# Building a Nanobody Interface on DivK, One Residue at a Time

Target, the polar-differentiation response regulator DivK from Sphingobacterium: MNKKIFICEDNIHVLNAIMDVLSVTGAELIAELDSTRALERMLTIRPDVLICDIEMPIVSGSELIRLIRKSEILNNVFVLGISASHNGKEASMLAGANAFIEKPFDICDFMAALPF

Starting nanobody, numbered sequentially along the chain: QVQLVESGGGSVQAGGSLRLSCAASGNVSRLVQVGWFRQGPGKEREGVASIILKDGTTYYTDSVKGRFTISQDNAKNTIYLQMNSLKPEDTAMYFCAGLRFITSHFYVPELYQYWGRGTQVTVSS

The predicted pose of the binder on its target:
């Protein structure tokens, strides 16, 4: 099944690590490095899954999650939050994430958190 | 893996045209977006143009908009860069690069997984 996964991550090394994990899924992968553009792009792309780093400049991942939960178009997107801290976990889950992964992650933990 | 081989470089007078080709081979199903980069003498590598293979969406840096056109021939697994109205500042080694994901940040070389060896373009005044 060709799912669309939108990855919002401003750190290129973390992004590439996420892409390595996701390479086995066969999903269409879309990256956004600039969190300020993420909502606009998702309204057009309408992804099935958002993978969202919580610690991002200007628009945090938790703020982005809250914005998509208010959207009529995007409010049911499956959201996986990623953070290096337990504070990021709480923030993402309160904002409306469906699942959370702590950095650093391995392929098994990551795949178990995805909705497929 | 994926191999990318550029061709079509050469020397041309200002105002002239060249068409670069990027032939993709190997596990080409992994390619989802292809870009062109260039590196002039003493300069850093900069993005030029990019194309999303699935739907043909294109991106261009401002300095080449209206002069360069990126396109694809899926039957040949080949990506082209048509360069018109060439200027001396377009002189550079041109590289083809491949992405395994879609991005609007086509100009960030660190995102690209596959790289060709490059083809030289020289534009004389």
């Amino acid at each position: 099944m060709n799912k669309k996964i939108f990855i919002c991550e401003d750190n290129i090394h973390v992004l590439n690590a996420i892409m390595d994990v996701l390479s086995v899924t066969g999903a269409e992968l879309i990256a956004e490095l600039d969190s300020t553009r993420a909502l606009e792009r998702m309204l057009t792309i309408r992804p099935d899954v958002l993978i969202c780093d919580i610690e991002m400049p200007i628009v945090s991942g938790s703020e982005l999650i809250r914005l998509i939960r208010k959207s009529e178009i995007l409010n049911n997107v499956f959201v996986l939050g990623i953070s290096a801290s337990h504070n990021g976990k709480e923030a993402s889950m309160l904002a409306g994430a469906n699942a959370f992964i702590e950095k650093p992650f391995d392929i098994c933990d990551f795949m178990a958190a995805l909705p497929f | 893996q994926v191999q990318l081989v550029e061709s079509g470089g050469g020397s041309v007078q200002a105002g002239g045209s060249l068409r670069l080709s990027c032939a993709a081979s190997g596990n080409v199903s992994r390619l989802v977006q292809v870009g062109w980069f260039r590196q002039g003498p003493g300069k850093e590598r900069e993005g030029v143009a990019s194309i999303i293979l699935k739907d043909g969406t294109t991106y261009y840096t401002d300095s080449v908009k209206g002069r360069f056109t990126i396109s694809q021939d899926n039957a040949k697994n080949t990506i082209y860069l048509q360069m018109n109205s060439l200027k001396p500042e377009d002189t550079a080694m041109y590289f083809c690069a491949g992405l395994r994901f879609i991005t609007s940040h086509f100009y960030v070389p660190e995102l690209y997984q596959y790289w060709g060896r490059g083809t030289q373009v020289t534009v004389s005044s």

Every structure and every binding outcome described here is computed by a prediction model; none has been measured.

## 1. Q113N

Problem: The starting nanobody is the best design so far. Its Q113 lies late in the CDR3 loop, where it makes only slight contact with N16 on a target helix. The substitution Q113N keeps an uncharged amide but shortens the side chain. Up, down or flat: predicted binding after Q113N?

Solution: Flat, by the model's reckoning. The best design so far stays as it is, with Q113. N113 has the same slight contact with the target's N16 that Q113 had. A likely reason is that the two side chains are chemically alike and neither has much to do with the target here.

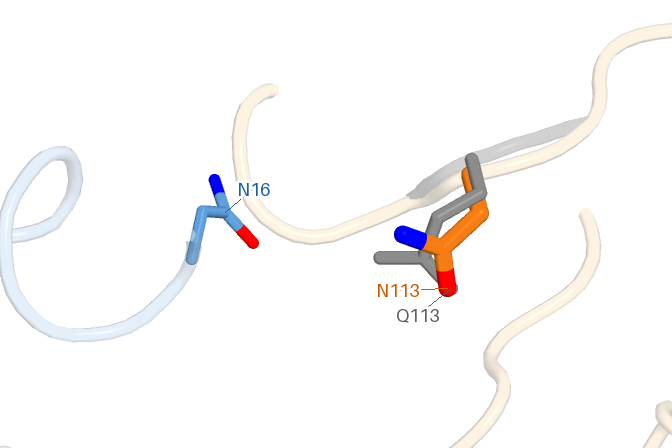
Close-up of Q113N with the old side chain in gray, the new one in orange and the target's N16 in blue. In every panel, a dashed line is a polar contact in that particular model; the text follows the consensus of the predictions, so the two can differ.

## 2. R100Y

Problem: R100 sits near the start of the binder's CDR3. It lies against M19 and D20 on a target helix, and its positive charge forms a salt bridge with the negative D20. R100Y replaces that charge with an uncharged aromatic ring. If we swap in the R100Y variant, is the binder predicted to hold onto the target any differently?

Solution: Yes, it is predicted to lose hold, and by a large margin. R100 stays. The model does not settle on a trustworthy placement for the variant, so there are no new contacts to read. Y100 cannot form a salt bridge with D20, but without a reliable pose it remains open whether the lost charge, the new shape or something else is to blame.

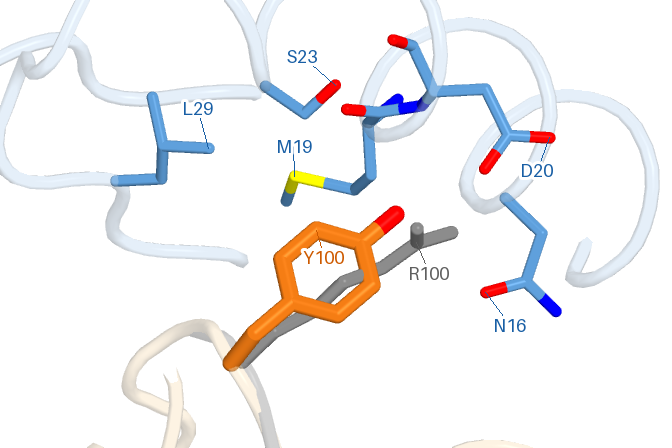
Close-up of R100Y, the variant laid onto the earlier design's pose, with the target's N16, M19, D20, S23 and L29.

## 3. H105V

Problem: H105, in the middle of CDR3, hydrogen-bonds to the target's E32 and rests against L33. H105V puts a small, purely nonpolar side chain in its place. Tell me if H105V compromises predicted binding.

Solution: Yes, predicted binding is badly compromised, and H105 is kept. Again the model offers no pose firm enough to show what V105 touches. One plausible reading is that this spot, next to the charged E32, calls for a polar side chain, and V105 has no polar group to offer.

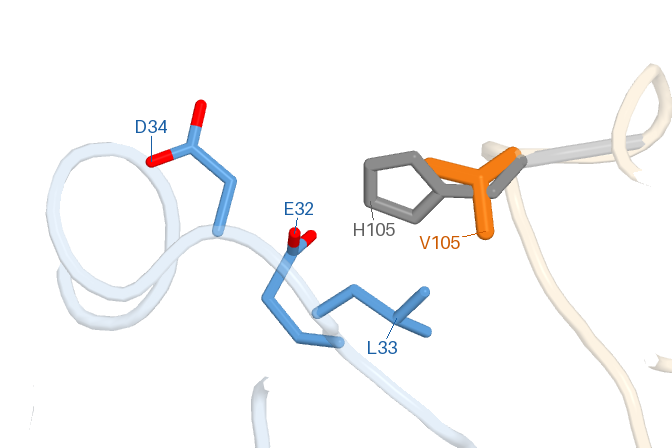
Close-up of H105V, the variant laid onto the earlier design's pose, with the target's E32, L33 and D34.

## 4. H105D

Problem: The same binder residue is up again. H105 still hydrogen-bonds to the target's E32 and rests against L33. H105D brings in a short side chain with a negative charge, close to a target residue that is negative too. Up, down or flat: predicted binding after H105D?

Solution: Up, according to the prediction. H105D is carried forward, and the best design so far now has D105. The new side chain does sit near the like charge of E32, which should be unfavorable. It also forms a salt bridge with the target's R37, hydrogen-bonds to the backbone of L33 and keeps its packing on L33. The attraction to R37 probably helps outweigh the repulsion from E32.

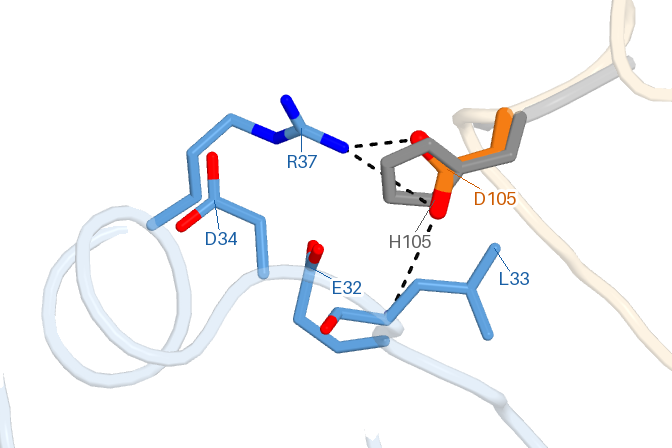
Close-up of H105D with the target's E32, L33, D34 and R37.

## 5. R100H

Problem: In the best design so far, R100 packs against the target's M19 and D20, keeps its salt bridge with D20, and hydrogen-bonds to the backbone of N16. R100H swaps this long, charged side chain for a smaller aromatic one. If we swap in the R100H variant, is the binder predicted to hold onto the target any differently?

Solution: Yes, it is predicted to hold on better, so H100 joins D105 in the best design so far. The contacts do not readily explain this. H100 lies against M19 only, and the salt bridge is gone. Elsewhere, the backbone of the binder's E110 gains a hydrogen bond to N16, while L111 loses its packing on L33. The safest inference is that the salt bridge with D20 was not essential.

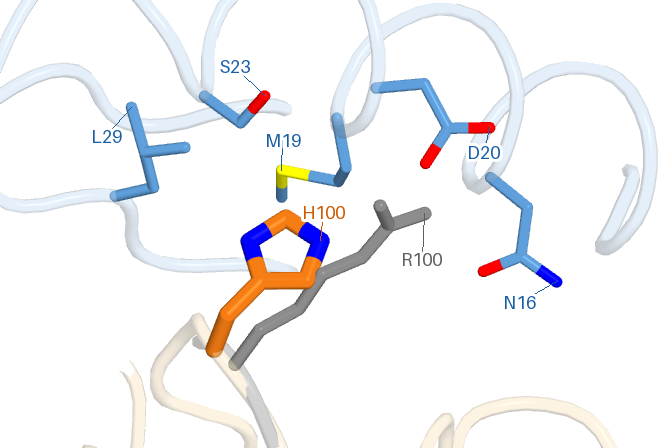
Close-up of R100H with the target's N16, M19, D20, S23 and L29.

## 6. V108Y

Problem: V108, further along CDR3, only grazes the target's I12 and L33. V108Y offers a much larger aromatic side chain to the same two nonpolar residues. Tell me if V108Y compromises predicted binding.

Solution: No, predicted binding is intact, but it is no stronger either, so V108 stays. Y108 does pack against I12 and L33, and the binder's L111 now packs on I12 as well. In exchange, E110 gives up its own contact with I12. These gains and losses may roughly cancel.

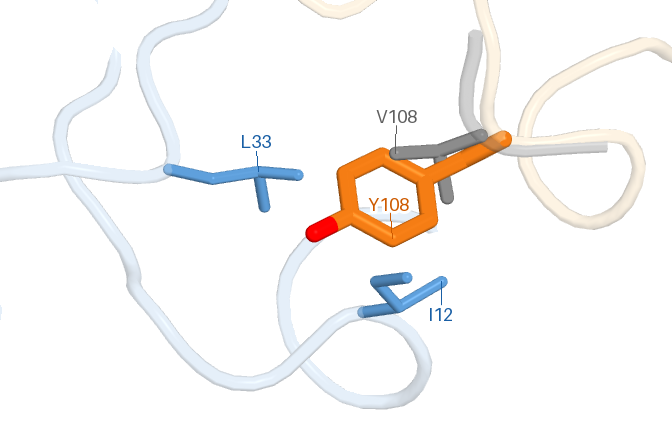
Close-up of V108Y with the target's I12 and L33.

## 7. F101P

Problem: F101, beside H100 in CDR3, presses its aromatic ring against M19 on a target helix and against L29 and A31 on a strand. F101P replaces the ring with a small, rigid residue. Up, down or flat: predicted binding after F101P?

Solution: Down, and steeply, in the model's estimate. F101 stays. No dependable pose emerges, so the fate of the contacts with M19, L29 and A31 cannot be read. P101 is much smaller and has no aromatic ring, so it probably cannot cover this nonpolar patch as F101 does.

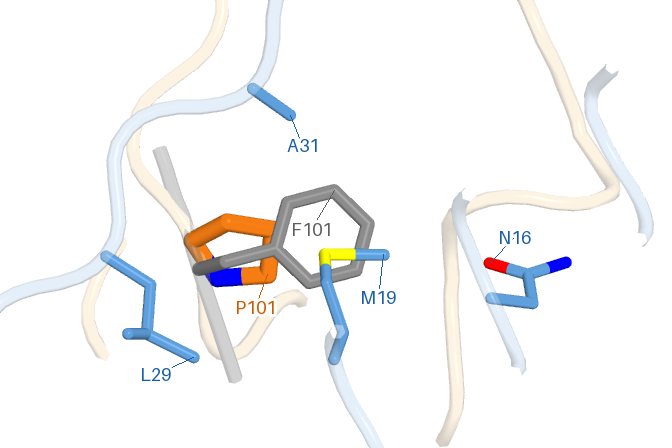
Close-up of F101P with the target's N16, M19, L29 and A31.

## 8. E110Y

Problem: E110, toward the end of CDR3, lies against the target's I12, and its backbone hydrogen-bonds to N16. E110Y exchanges a negative side chain for a bulky aromatic one. If we swap in the E110Y variant, is the binder predicted to hold onto the target any differently?

Solution: Yes, it is predicted to lose some hold, so E110 is retained. On paper Y110 touches more: it packs on I12 and H13, hydrogen-bonds to H13 and keeps the backbone hydrogen bond to N16. The contacts therefore do not account for the drop. The larger side chain may carry a cost that they do not show.

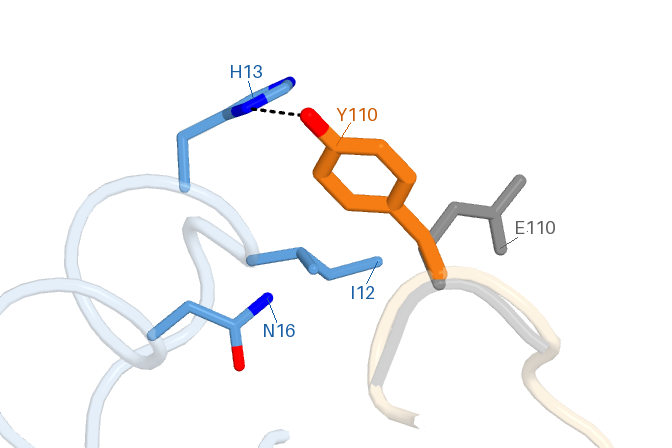
Close-up of E110Y with the target's I12, H13 and N16.

## 9. K54R

Problem: K54 is in CDR2, away from the CDR3 positions tried so far, and forms a salt bridge with E28 on a target strand. K54R keeps the positive charge on a different side chain. Tell me if K54R compromises predicted binding.

Solution: No, predicted binding is intact and essentially unchanged, so K54 stays. R54 makes the same salt bridge with E28. The binder's S104 also picks up a hydrogen bond to the target's R37, with no visible benefit. The likely reason for the even result is that both side chains supply the positive charge that E28 attracts.

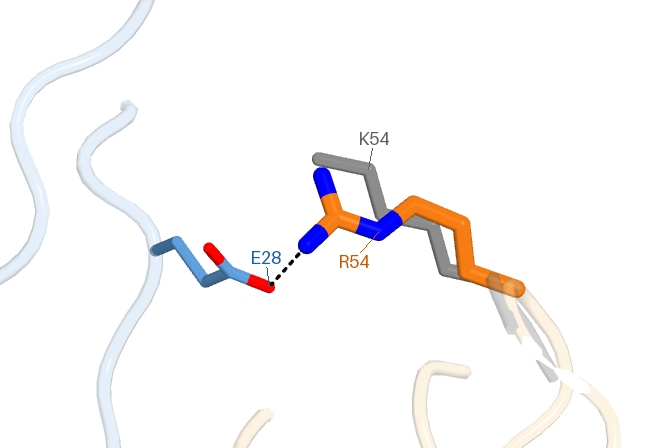
Close-up of K54R with the target's E28.

## 10. E110Q

Problem: Back at E110, the side chain packs on the target's I12 while the backbone hydrogen-bonds to N16. E110Q removes the negative charge but barely alters the size. Up, down or flat: predicted binding after E110Q?

Solution: Flat, as the model sees it, and E110 remains in the best design so far. Q110 keeps both the packing on I12 and the backbone hydrogen bond to N16. The charge at this position therefore seems to matter little.

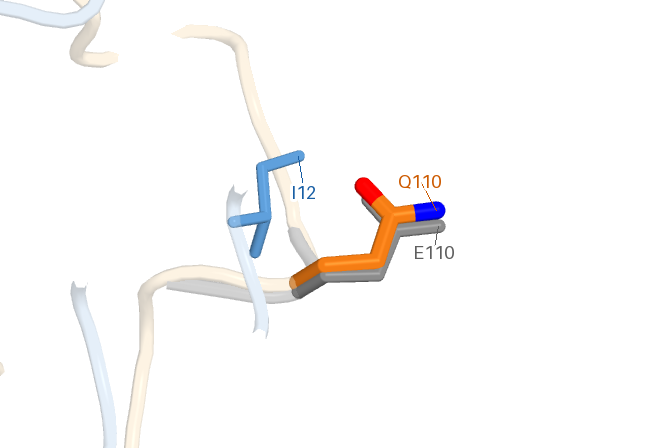
Close-up of E110Q with the target's I12.

## 11. L111Y

Problem: L111 follows E110 in CDR3 and sits lightly among the target's I12, L15, N16 and L33. L111Y puts a larger aromatic side chain with a polar hydroxyl there. If we swap in the L111Y variant, is the binder predicted to hold onto the target any differently?

Solution: Yes, it is predicted to lose hold severely, so L111 stays. Y111 actually packs more fully, against I12, L15 and L33. Meanwhile the binder's D105 loses its packing on L33. Perhaps the bulkier side chain crowds its surroundings, though the contacts alone do not explain so large a fall.

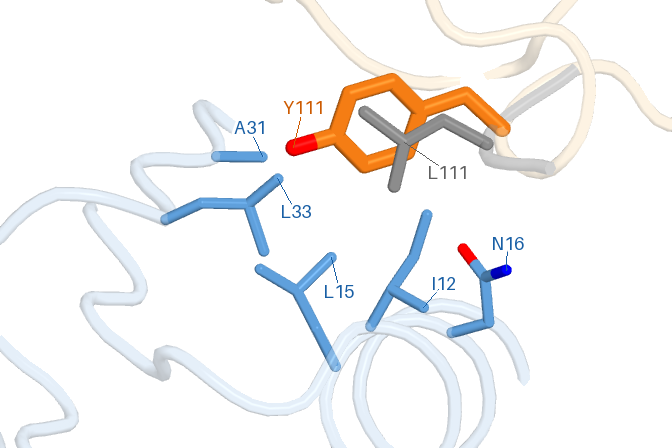
Close-up of L111Y with the target's I12, L15, N16, A31 and L33.

## 12. F101M

Problem: F101 packs against the target's M19, L29 and A31. F101M keeps a sizable nonpolar side chain but makes it flexible and removes the ring. Tell me if F101M compromises predicted binding.

Solution: Yes, predicted binding is heavily compromised, and F101 is kept. The model finds no placement it can stand behind, so M101's contacts are unknown. Since M101 is also nonpolar, greasiness alone appears not to be enough here; the aromatic ring may be what counts.

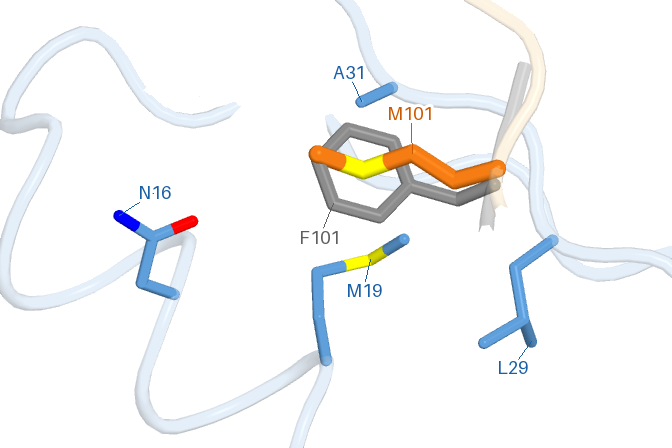
Close-up of F101M with the target's N16, M19, L29 and A31.

## 13. Y107V

Problem: Y107, in the middle of CDR3, has a faint contact with the target's R37. Y107V trims it to a small nonpolar side chain. Up, down or flat: predicted binding after Y107V?

Solution: Flat, the prediction says, and Y107 stays. V107 has no lasting contact with the target. Little was there to lose, which probably explains the result.

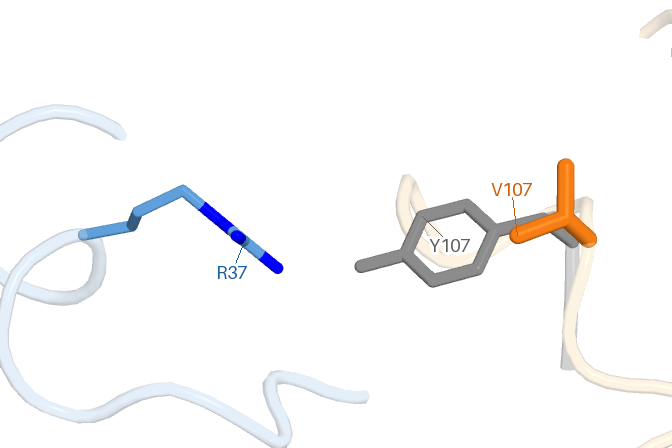
Close-up of Y107V with the target's R37.

## 14. S104F

Problem: S104, next to D105 in CDR3, sits loosely near the target's A31, E32, R37 and R41. S104F turns a tiny polar side chain into a large aromatic one. If we swap in the S104F variant, is the binder predicted to hold onto the target any differently?

Solution: Yes, it is predicted to hold on better, and F104 enters the best design so far. It packs against I30 on a strand and against R41 and I45 on a helix. The likely gain is nonpolar surface buried against I30 and I45, which S104 was too small to cover.

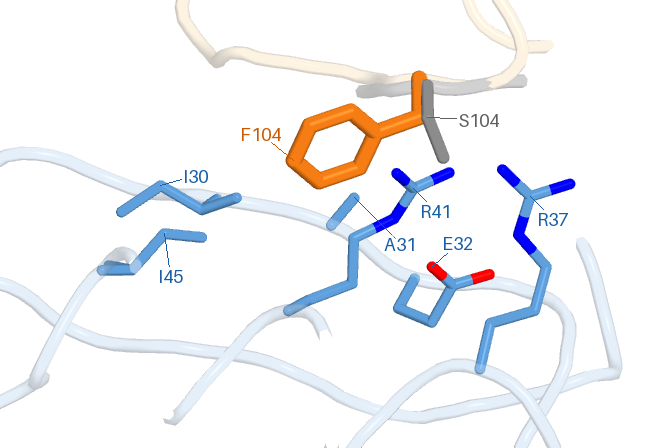
Close-up of S104F with the target's I30, A31, E32, R37, R41 and I45.

## 15. F101L

Problem: F101 still packs on the target's M19, L29 and A31. F101L keeps a nonpolar side chain but gives up the aromatic ring. Tell me if F101L compromises predicted binding.

Solution: Yes, predicted binding is severely compromised, so F101 stays. Yet L101 touches the same three residues, and the binder's L111 and Q113 gain packing on L15 and M19. The contacts show no loss, so the missing aromatic ring is the likeliest reason.

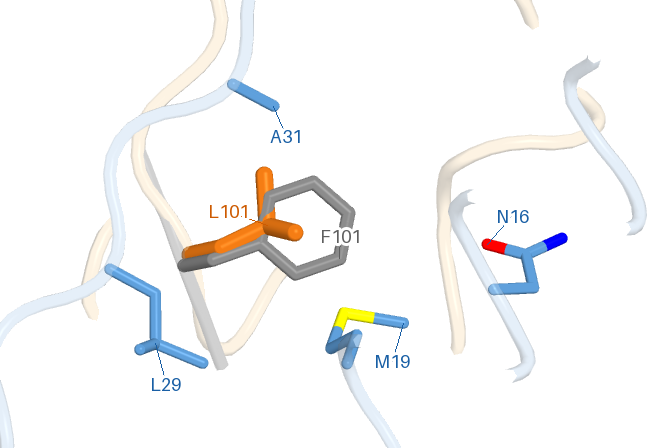
Close-up of F101L with the target's N16, M19, L29 and A31.

## The best design overall

The design from step 14 is the overall best, and its predicted binding is far better than the starting nanobody's. It carries three substitutions, R100H, S104F and H105D.

Final nanobody: QVQLVESGGGSVQAGGSLRLSCAASGNVSRLVQVGWFRQGPGKEREGVASIILKDGTTYYTDSVKGRFTISQDNAKNTIYLQMNSLKPEDTAMYFCAGLHFITFDFYVPELYQYWGRGTQVTVSS

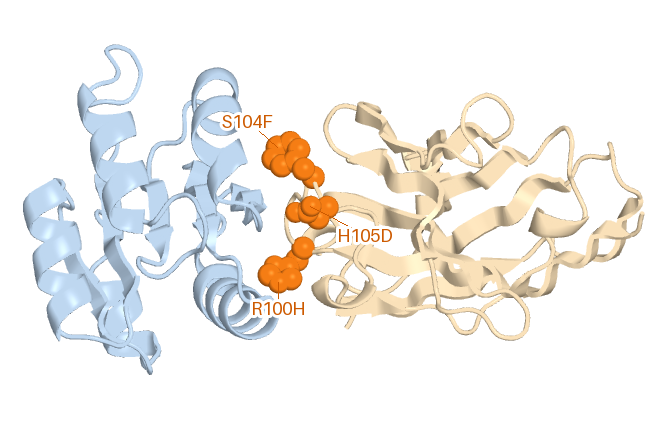
The whole final complex, with the target in pale blue, the binder in pale orange and the side chains that differ from the start as orange spheres.

## What this target wants from a binder

The predictions favor a CDR3 that lays nonpolar and aromatic side chains over the target's M19, L29, A31, I30 and I45, with well-chosen charges around the edge.

Binder position 101 is the strictest. It wants F: P, M and L are all predicted to be far worse, even though L reaches the same target residues. Next to it, I102 packs on E28 and I30 and pairs its backbone with L29 and A31. It was never varied, so keeping it is prudent rather than proven. Position 104 rewards a large aromatic side chain, F, against I30, R41 and I45.

Position 105 wants a polar side chain. D is predicted to be better than H, and V far worse. The salt bridge between D105 and R37 appeared when D was introduced but is not among the final design's contacts, so its lasting share is uncertain. Position 100 prefers H to R, while Y fared far worse in the earlier design, so an aromatic ring alone is no guarantee. At position 54, a positive charge opposite E28 is served equally by K and R; losing that charge was not tested.

Near I12 and N16, avoid bulk. Position 111 should stay L, since Y is predicted to be far worse, and position 110 accepts E or Q but not Y. Both Y variants gained contacts and still fell, so more contact is not always better. Positions 107, 108 and 113 tolerated the one change each received, which leaves them little to offer on this evidence.

Each gain was found on top of the earlier ones, so the three winning substitutions may not contribute equally, or independently, in another binder.